Target, a MafI family immunity protein from Streptomycetaceae: MTVDRGAVQASWNRTRNHLDAARAHLTGLANIDLSATLEFLEHNELELAFDCLVDLGHDLDLPLAFWQHLDRAAREMGLYSDALHTPHLTAADLCRRHLAAASEQERPPLTR

Starting nanobody (VHH), numbered sequentially along the chain: QLQLVESGGGLVQPGGSLRLSCEASGFISDDDHMGWYRQAPGKQRELVAFIFSDGKTYYADSVKGRFTISRDNAKNTVYLQMNSLRPEDTAIYYCATRVGSWESGRGLKHYWGKGTPVTVSS

Predicted structure:
């Protein structure tokens, strides 16, 4: 079997960059424990780090950029459509719902 | 072809103990990580315990102090010792390991076993 390790590593790097950018929105917030997220990132468990960030952020009023980065990571990892990622489908669904809600909140109000 | 076979589940009374085993057959890299997830009916699947290739462990808060994960690399087997079981621990328990993501050409993916049911009931 031939493996393109450079392409895989580039994919991991892009995913990590998005996860790091999302995590930065949580840094310094009171009562947010990032230790599990950081441990998973250290061990290249990117899908588990994604799950942690969604779980930490879904009850917070976070900006659109937080959810945009998580969405980009989920797309890079194939979390929206791959049945082999069944444990992560719930986190991916939550991410999409929060992205949609954050997009509405950051657009100028429209007359109803 | 990587296969994960869980065993050791069953019916047990509250306060009881079970030891789950997961035997991996097929190719596993030296850099693999192994763990246990569980899913109760109608609930999200959750991570229970995980053991990294460097020996570090992770436990969900709900099981800390009651569950212990370990691995025997010579047998390609991971164990979950579950003590002081509660009705809330009732779920299907899935073994997972990181399959060499090189074969998929994408980021890291976990391969899943078929699951072993655990029921904690009086």
């Amino acid at each position: 079997m031939t493996v393109d390790r450079g392409a895989v590593q580039a994919s991991w790097n892009r995913t990590r960059n998005h996860l790091d950018a999302a995590r930065a929105h949580l840094t310094g917030l009171a009562n947010i424990d990032l230790s599990a997220t950081l441990e998973f990132l250290e061990h290249n468990e990117l899908e588990l780090a994604f799950d942690c960030l969604v779980d930490l952020g879904h009850d917070l009023d976070l900006p659109l950029a937080f959810w945009q980065h998580l969405d980009r990571a989920a797309r890079e990892m194939g979390l929206y459509s791959d049945a082999l990622h069944t444990p992560h489908l719930t986190a991916a669904d939550l991410c999409r719902r929060h992205l949609a809600a954050a997009s509405e909140q950051e657009r100028p109000p429209l007359t109803r | 072809q990587l296969q994960l076979v869980e065993s050791g589940g069953g019916l047990v009374q509250p306060g009881g103990s079970l030891r789950l085993s997961c035997e991996a057959s097929g190719f596993i890299s030296d850099d693999d990580h192994m763990g246990w997830y569980r899913q109760a009916p109608g609930k999200q699947r959750e991570l229970v315990a995980f053991i990294f290739s460097d020996g570090k462990t992770y436990y969900a808060d709900s099981v800390k102090g009651r569950f212990t994960i370990s691995r025997d690399n010579a047998k390609n087997t991971v164990y979950l010792q579950m003590n002081s079981l509660r009705p809330e621990d009732t779920a299907i328990y899935y073994c997972a390991t990181r399959v060499g993501s090189w074969e998929s050409g994408r980021g890291l993916k976990h391969y899943w076993g078929k699951g072993t049911p655990v029921t904690v009931s009086s």

Every structure and every effect on binding below was predicted by computation, and none was measured.

## Candidate 1

F52Q + Y58F changed the binder's CDR2, where F52 had rested against target E39, F40 and H43, and Y58 against target A36 and F40. Predicted affinity fell, and the starting design remained the current lead. The variant could not be placed reliably on the target, so loss of the F52 ring was only a plausible cause.

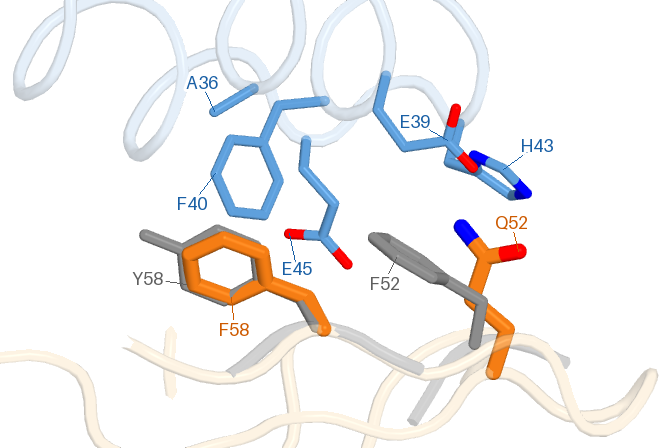
F52Q + Y58F laid onto the earlier pose near target A36, E39, F40 and H43, with old side chains gray, new ones orange and target residues blue. In every panel, a dashed line is a polar contact in that particular model; the discussion ignores those that don't recur across predictions.

## Candidate 2

F52N + D54F replaced the same ring along with binder D54, which had hydrogen-bonded to target H43. The pair was predicted to be damaging and was dropped. No dependable binding geometry emerged. Both old residues had met target H43, and a phenylalanine two positions along apparently could not make up for them.

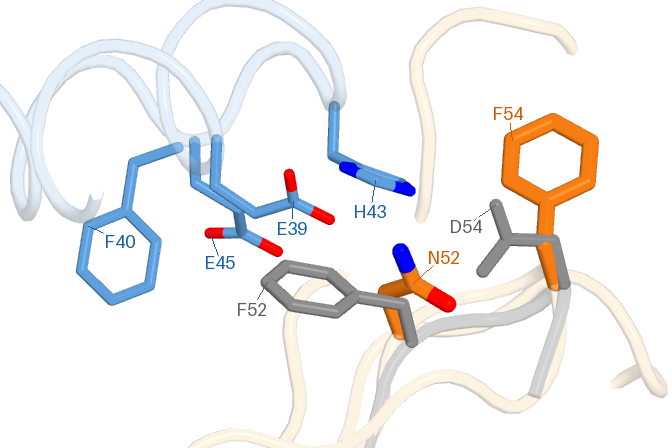
F52N + D54F laid onto the earlier pose beside target E39, F40 and H43.

## Candidate 3

In H33P + W102M, the CDR1 histidine had touched target H43 and hydrogen-bonded to E45, while the CDR3 tryptophan had covered target V3, R5, V8 and W12. The replacements were predicted to be tolerated, with no gain, and were not kept. P33 only grazed target E45, but M102 still reached target R5, V8 and W12, suggesting that a flexible hydrophobic chain could serve that patch.

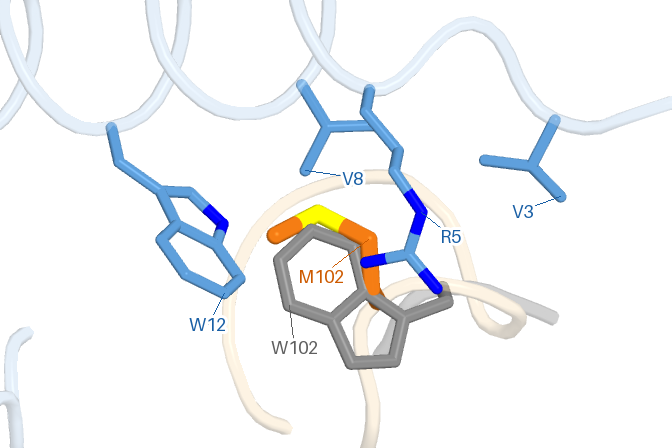
W102M with target V3, R5, V8 and W12.

## Candidate 4

M34N + G105P altered a CDR1 and a CDR3 residue, neither in steady contact with the target. Predicted affinity rose sharply, and this became the current lead.

The binder shifted, bringing P105 against target M77 and the S104 backbone into a hydrogen bond with target W12, while binder R45, L47 and L108 gave up earlier contacts. Proline restricts a backbone that glycine leaves flexible, so it may have held CDR3 in a useful shape, although its effect could not be separated from that of M34N.

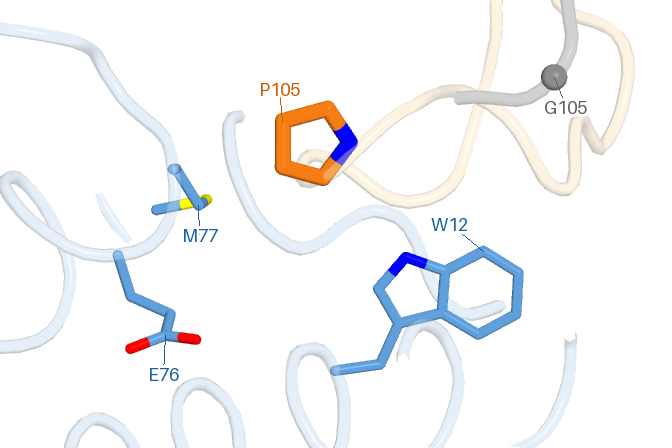
G105P near target W12, E76 and M77, with the old binder laid onto the new pose.

## Candidate 5

F52L + R106P replaced the ring beside target E39, F40 and H43 and a well-connected CDR3 arginine. R106 had formed salt bridges with target E47 and D82, hydrogen-bonded to the backbone of M77 and G78, and touched L79. The variant was predicted to bind worse and was set aside.

In a shifted pose, L52 kept target F40 and H43, and P106 lay against target S11, W12 and M77. Proline has neither charge nor a hydrogen-bond donor, which probably contributed.

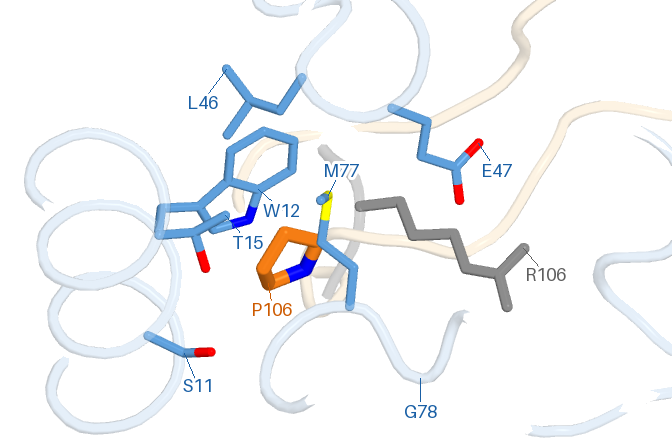
R106P among target S11, W12, E47, M77 and G78.

## Candidate 6

H33N + R98S changed two partners of target E45: H33 had hydrogen-bonded to it, and R98 in CDR3 had formed a salt bridge. Predicted affinity was essentially unchanged, so the current lead stood. Both N33 and S98 hydrogen-bonded to target E45, implying that neutral donors could satisfy this carboxylate.

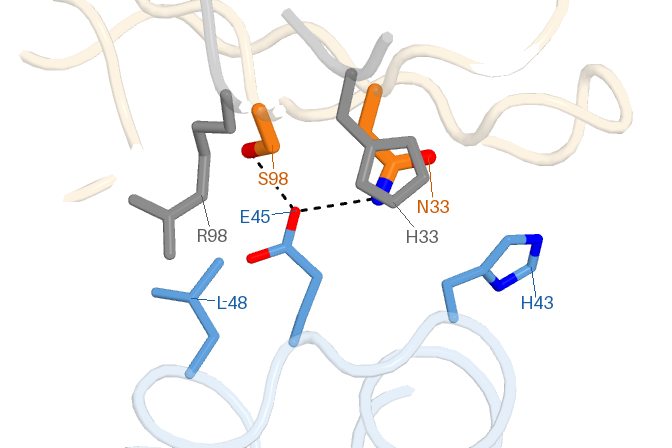
H33N + R98S with target H43, E45 and L48.

## Candidate 7

F52H + S104W put a polar ring at the site facing target E39, F40 and H43, and enlarged the serine whose backbone had bonded to target W12. Predicted affinity was far lower, and neither replacement was kept. The pose was too uncertain for contacts to be read. Poorer CDR2 packing and crowding in CDR3 were both possible.

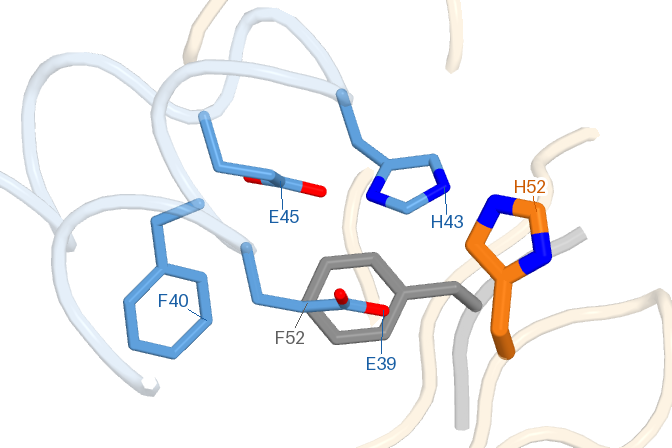
F52H beside target E39, F40 and H43.

## Candidate 8

F52S + S104T shortened the side chain next to target F40 and H43 and added a branch to the residue bonded to target W12. This was expected to reduce affinity greatly, leaving the current lead in place. The binder moved, with S52 only brushing target H43 and T104 skimming target V3 and V8. The hydrogen bond to target W12 and the P105 contact with target M77 disappeared, suggesting that both loops had been unseated.

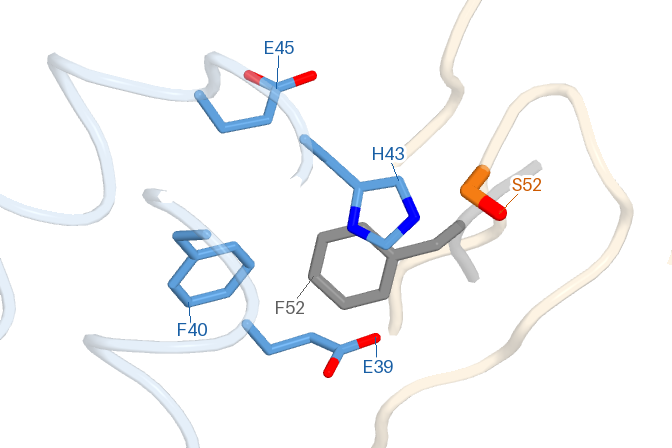
F52S with target E39, F40 and H43.

## Candidate 9

F52G + S104I removed the side chain facing target E39, F40 and H43 and placed isoleucine at the backbone contact with target W12. The combination was predicted to be severely damaging and was discarded. No trustworthy pose was obtained, though a gap in CDR2 and a branched residue straining CDR3 would fit the result.

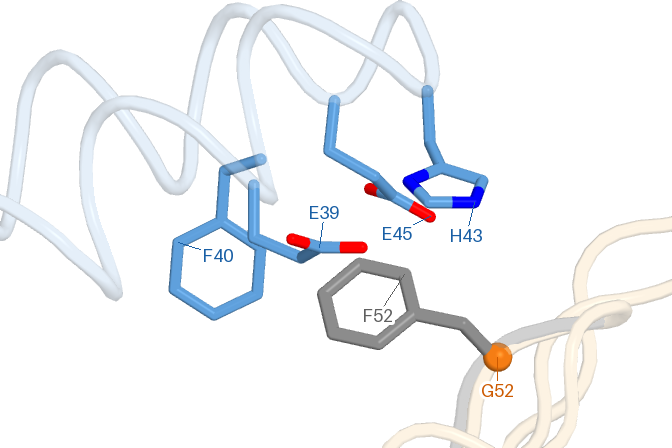
F52G laid onto the earlier pose near target E39, F40 and H43.

## Candidate 10

F52I + R106S exchanged the ring against target F40 and H43 and the arginine that had bridged target E47 and D82. Predicted affinity fell steeply, and the current lead was retained. The complex could not be modelled with confidence. Serine is too short to reproduce the arginine's polar network, and isoleucine may have been a poor match for a site that had held a flat ring.

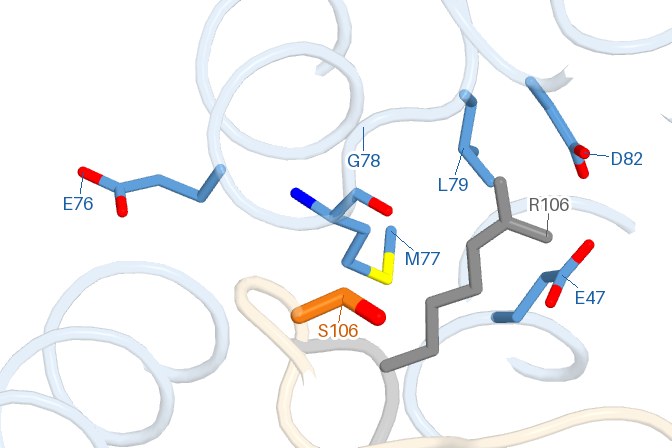
R106S with target E47, M77, G78, L79 and D82.

## Candidate 11

F52G + L108Y paired removal of the ring at target E39, F40 and H43 with replacement of a CDR3 leucine that had touched target E45. Predicted affinity was lower, so the pair was not adopted. G52 made no lasting contact in the shifted pose, while Y108 met target W12 and hydrogen-bonded to E47. The loss was milder than with F52G + S104I, perhaps because tyrosine compensated or because S104 was spared.

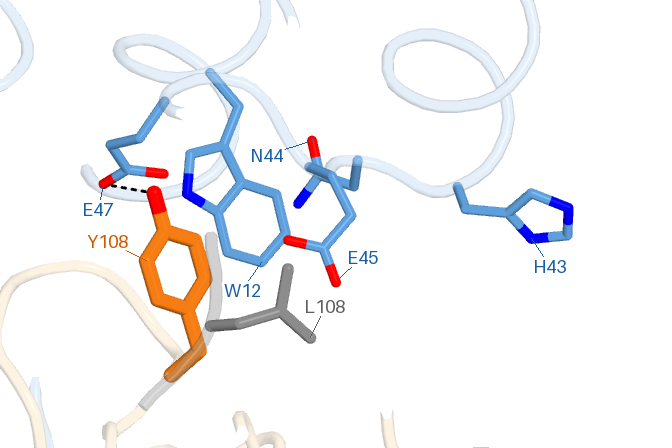
L108Y among target W12, N44, E45 and E47.

## Candidate 12

F50T + S104I changed another CDR2 phenylalanine, which had lain against target F40, E45 and L48, together with the serine bonded to target W12. The variant was predicted to bind far worse and was dropped. The pose changed, leaving T50 in marginal contact with target F40 and I104 with target V3 and V8. Threonine probably could not fill the ring's space, though S104I may have shared the blame.

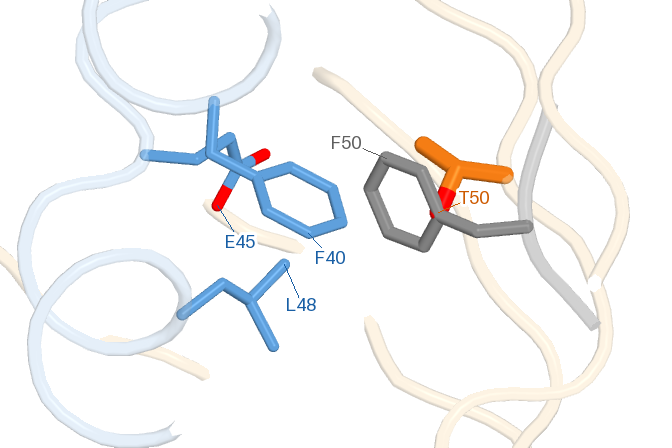
F50T with target F40, E45 and L48.

## Candidate 13

S101R + E103I involved CDR3 residues with modest roles: S101 had grazed target W12, and E103 had touched target V3. Predicted affinity held about level, and the current lead was unchanged. R101 found no steady partner, I103 met target W12, and some neighboring CDR3 contacts lapsed. Neither original side chain appeared essential.

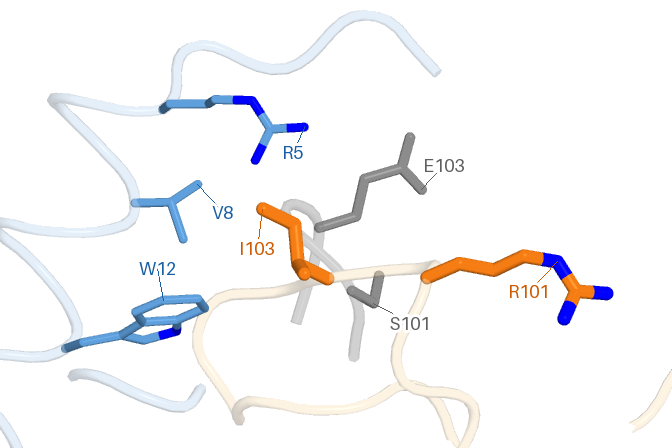
S101R + E103I near target R5, V8 and W12, with the old binder laid onto the new pose.

## Candidate 14

R98S + L108Y replaced the arginine that had paired with target E45 and touched L48, and the leucine beside target E45. The pair was predicted to be advantageous and was carried forward as the current lead.

S98 hydrogen-bonded to target E45, Y108 lay along target N44 and E45, and binder R106 gained a backbone-to-backbone hydrogen bond with target L46. The smaller serine may have made room for the ring. Each replacement had appeared earlier without a net gain, so the accompanying change seemed to matter.

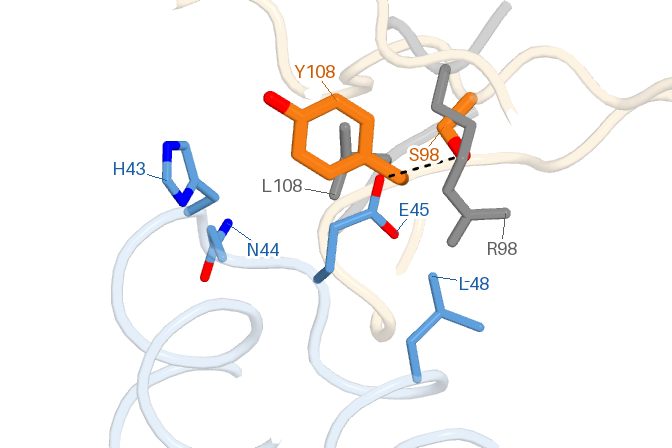
R98S + L108Y with target H43, N44, E45 and L48.

## Candidate 15

H33R + Y108N replaced the histidine that had contacted target H43 and E45 and the tyrosine along target N44 and E45. It was expected to reduce affinity and was not retained. R33 formed a salt bridge with target E45 and N108 hydrogen-bonded to it, but binder positions 33 and 54 lost target H43, and position 108 lost target N44. Extra polar bonding to the glutamate apparently did not repay the lost coverage.

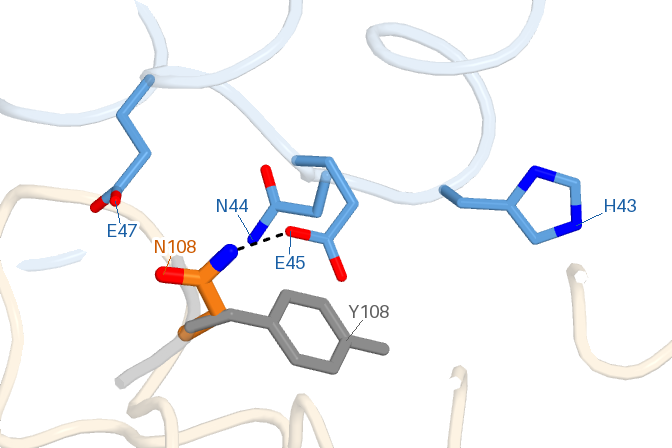
Y108N beside target H43, N44, E45 and E47.

## Candidate 16

P105Y + R106Y put tyrosines in place of the proline on target M77 and the arginine linked to target E47 and D82. Predicted affinity fell, and the current lead stayed. Y105 reached target V8, S11 and M77, while Y106 preserved the packing and the backbone bond to target L46. The salt bridges and the hydrogen bonds to target M77 and G78 were gone, a likely cost alongside the loss of proline's rigidity.

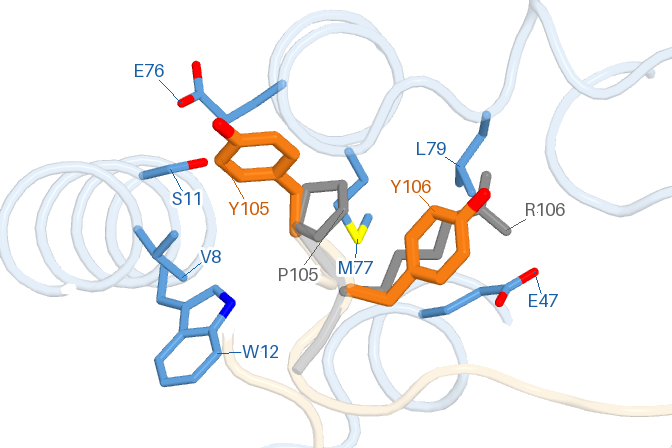
P105Y + R106Y with target V8, S11, E47, M77 and L79.

## Candidate 17

In F50M + R106I, aliphatic chains replaced the ring on target F40, E45 and L48 and the arginine spanning target E47, M77 and D82. This candidate was predicted to bind worse and was set aside. M50 retained only target L48, and I106 touched target E47 and M77 without polar bonds. Hydrophobicity alone seemed insufficient at one or both sites.

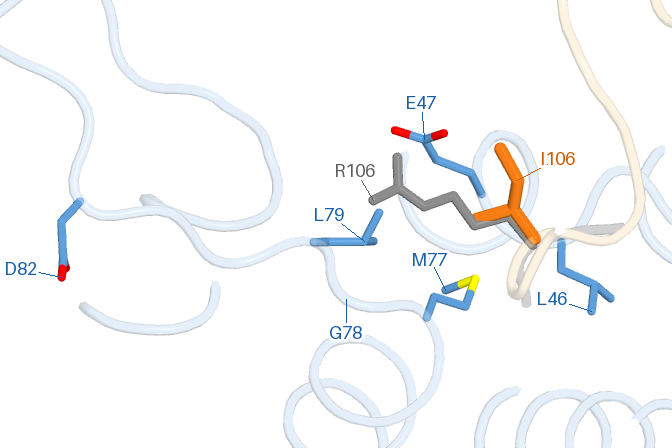
R106I among target L46, E47, M77, G78 and D82.

## Candidate 18

Y58L + G100P changed the CDR2 tyrosine on target A36 and F40 and a CDR3 glycine with no stable target contact. The replacements were expected to enhance affinity, and the variant became the current lead.

L58 kept target A36 and F40 and added E39, while binder Y108 gained a hydrogen bond to the backbone of target H43. P100 also lacked steady contact, so any benefit from it presumably came through stiffening the loop. Either replacement could have driven the gain.

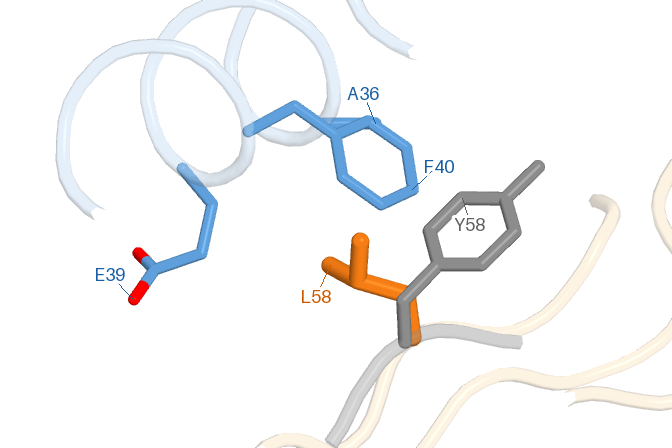
Y58L with target A36, E39 and F40.

## Candidate 19

L58F + Y108N replaced the leucine on target A36, E39 and F40 and the tyrosine engaging target H43, N44 and E45. Predicted affinity was lower, and the pair was rejected. F58 lost target E39, N108 held only target E45, and binder H110 let go of target E47. As in candidate 15, asparagine covered less of the target than tyrosine had, which may explain part of the decline.

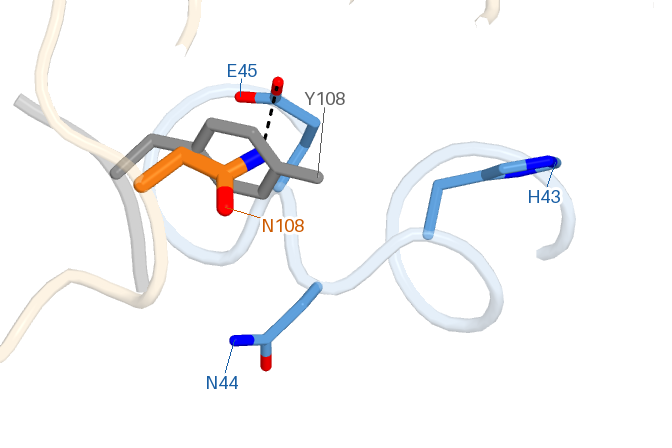
Y108N with target H43, N44 and E45.

## The resulting design

Candidate 18 was the best overall. It carried M34N + Y58L + R98S + G100P + G105P + L108Y, had a confidently modelled interface, and was predicted to bind far better than the start.

Its sequence: QLQLVESGGGLVQPGGSLRLSCEASGFISDDDHNGWYRQAPGKQRELVAFIFSDGKTLYADSVKGRFTISRDNAKNTVYLQMNSLRPEDTAIYYCATSVPSWESPRGYKHYWGKGTPVTVSS

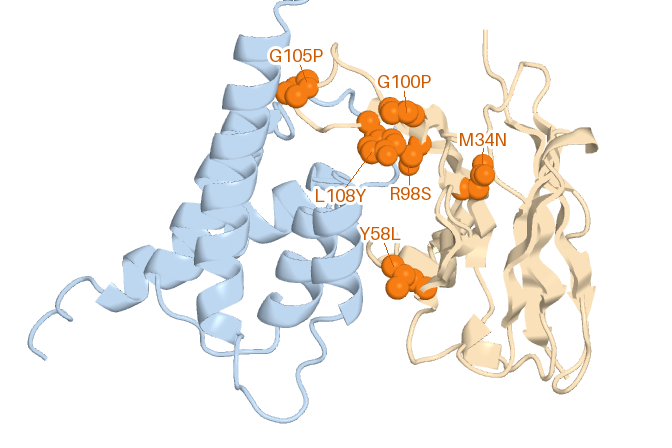
The whole final complex, with the target pale blue, the binder pale orange and side chains that differ from the start as orange spheres.

## What the predictions favored

Replacements always came in pairs, so preferences at single positions remained inferences. In CDR2, the predictions favored phenylalanines at 50 and 52 and leucine at 58, covering target A36, E39, F40, H43 and L48. Around them, binder D54 hydrogen-bonded to target H43 and K56 paired with target E39.

In CDR3, they favored arginine at 106, whose length and charge suited target E47, D82 and the backbone of M77 and G78, and tyrosine at 108 along target H43 to E45. Hydrogen bonds from binder H33, S98 and H110 served target E45 without a salt bridge. A small serine at 104 and a hydrophobic residue at 102 suited the region around target W12. Prolines in place of glycines at 100 and 105 each accompanied a predicted gain, while positions 101 and 103 appeared permissive.

The predictions disfavored every candidate that replaced binder F50, F52 or R106, enlarged S104, or exchanged Y108 for asparagine. Overall, they pointed to a binder with an aromatic CDR2 face and a conformationally restrained CDR3 that presents arginine to the target's acidic residues.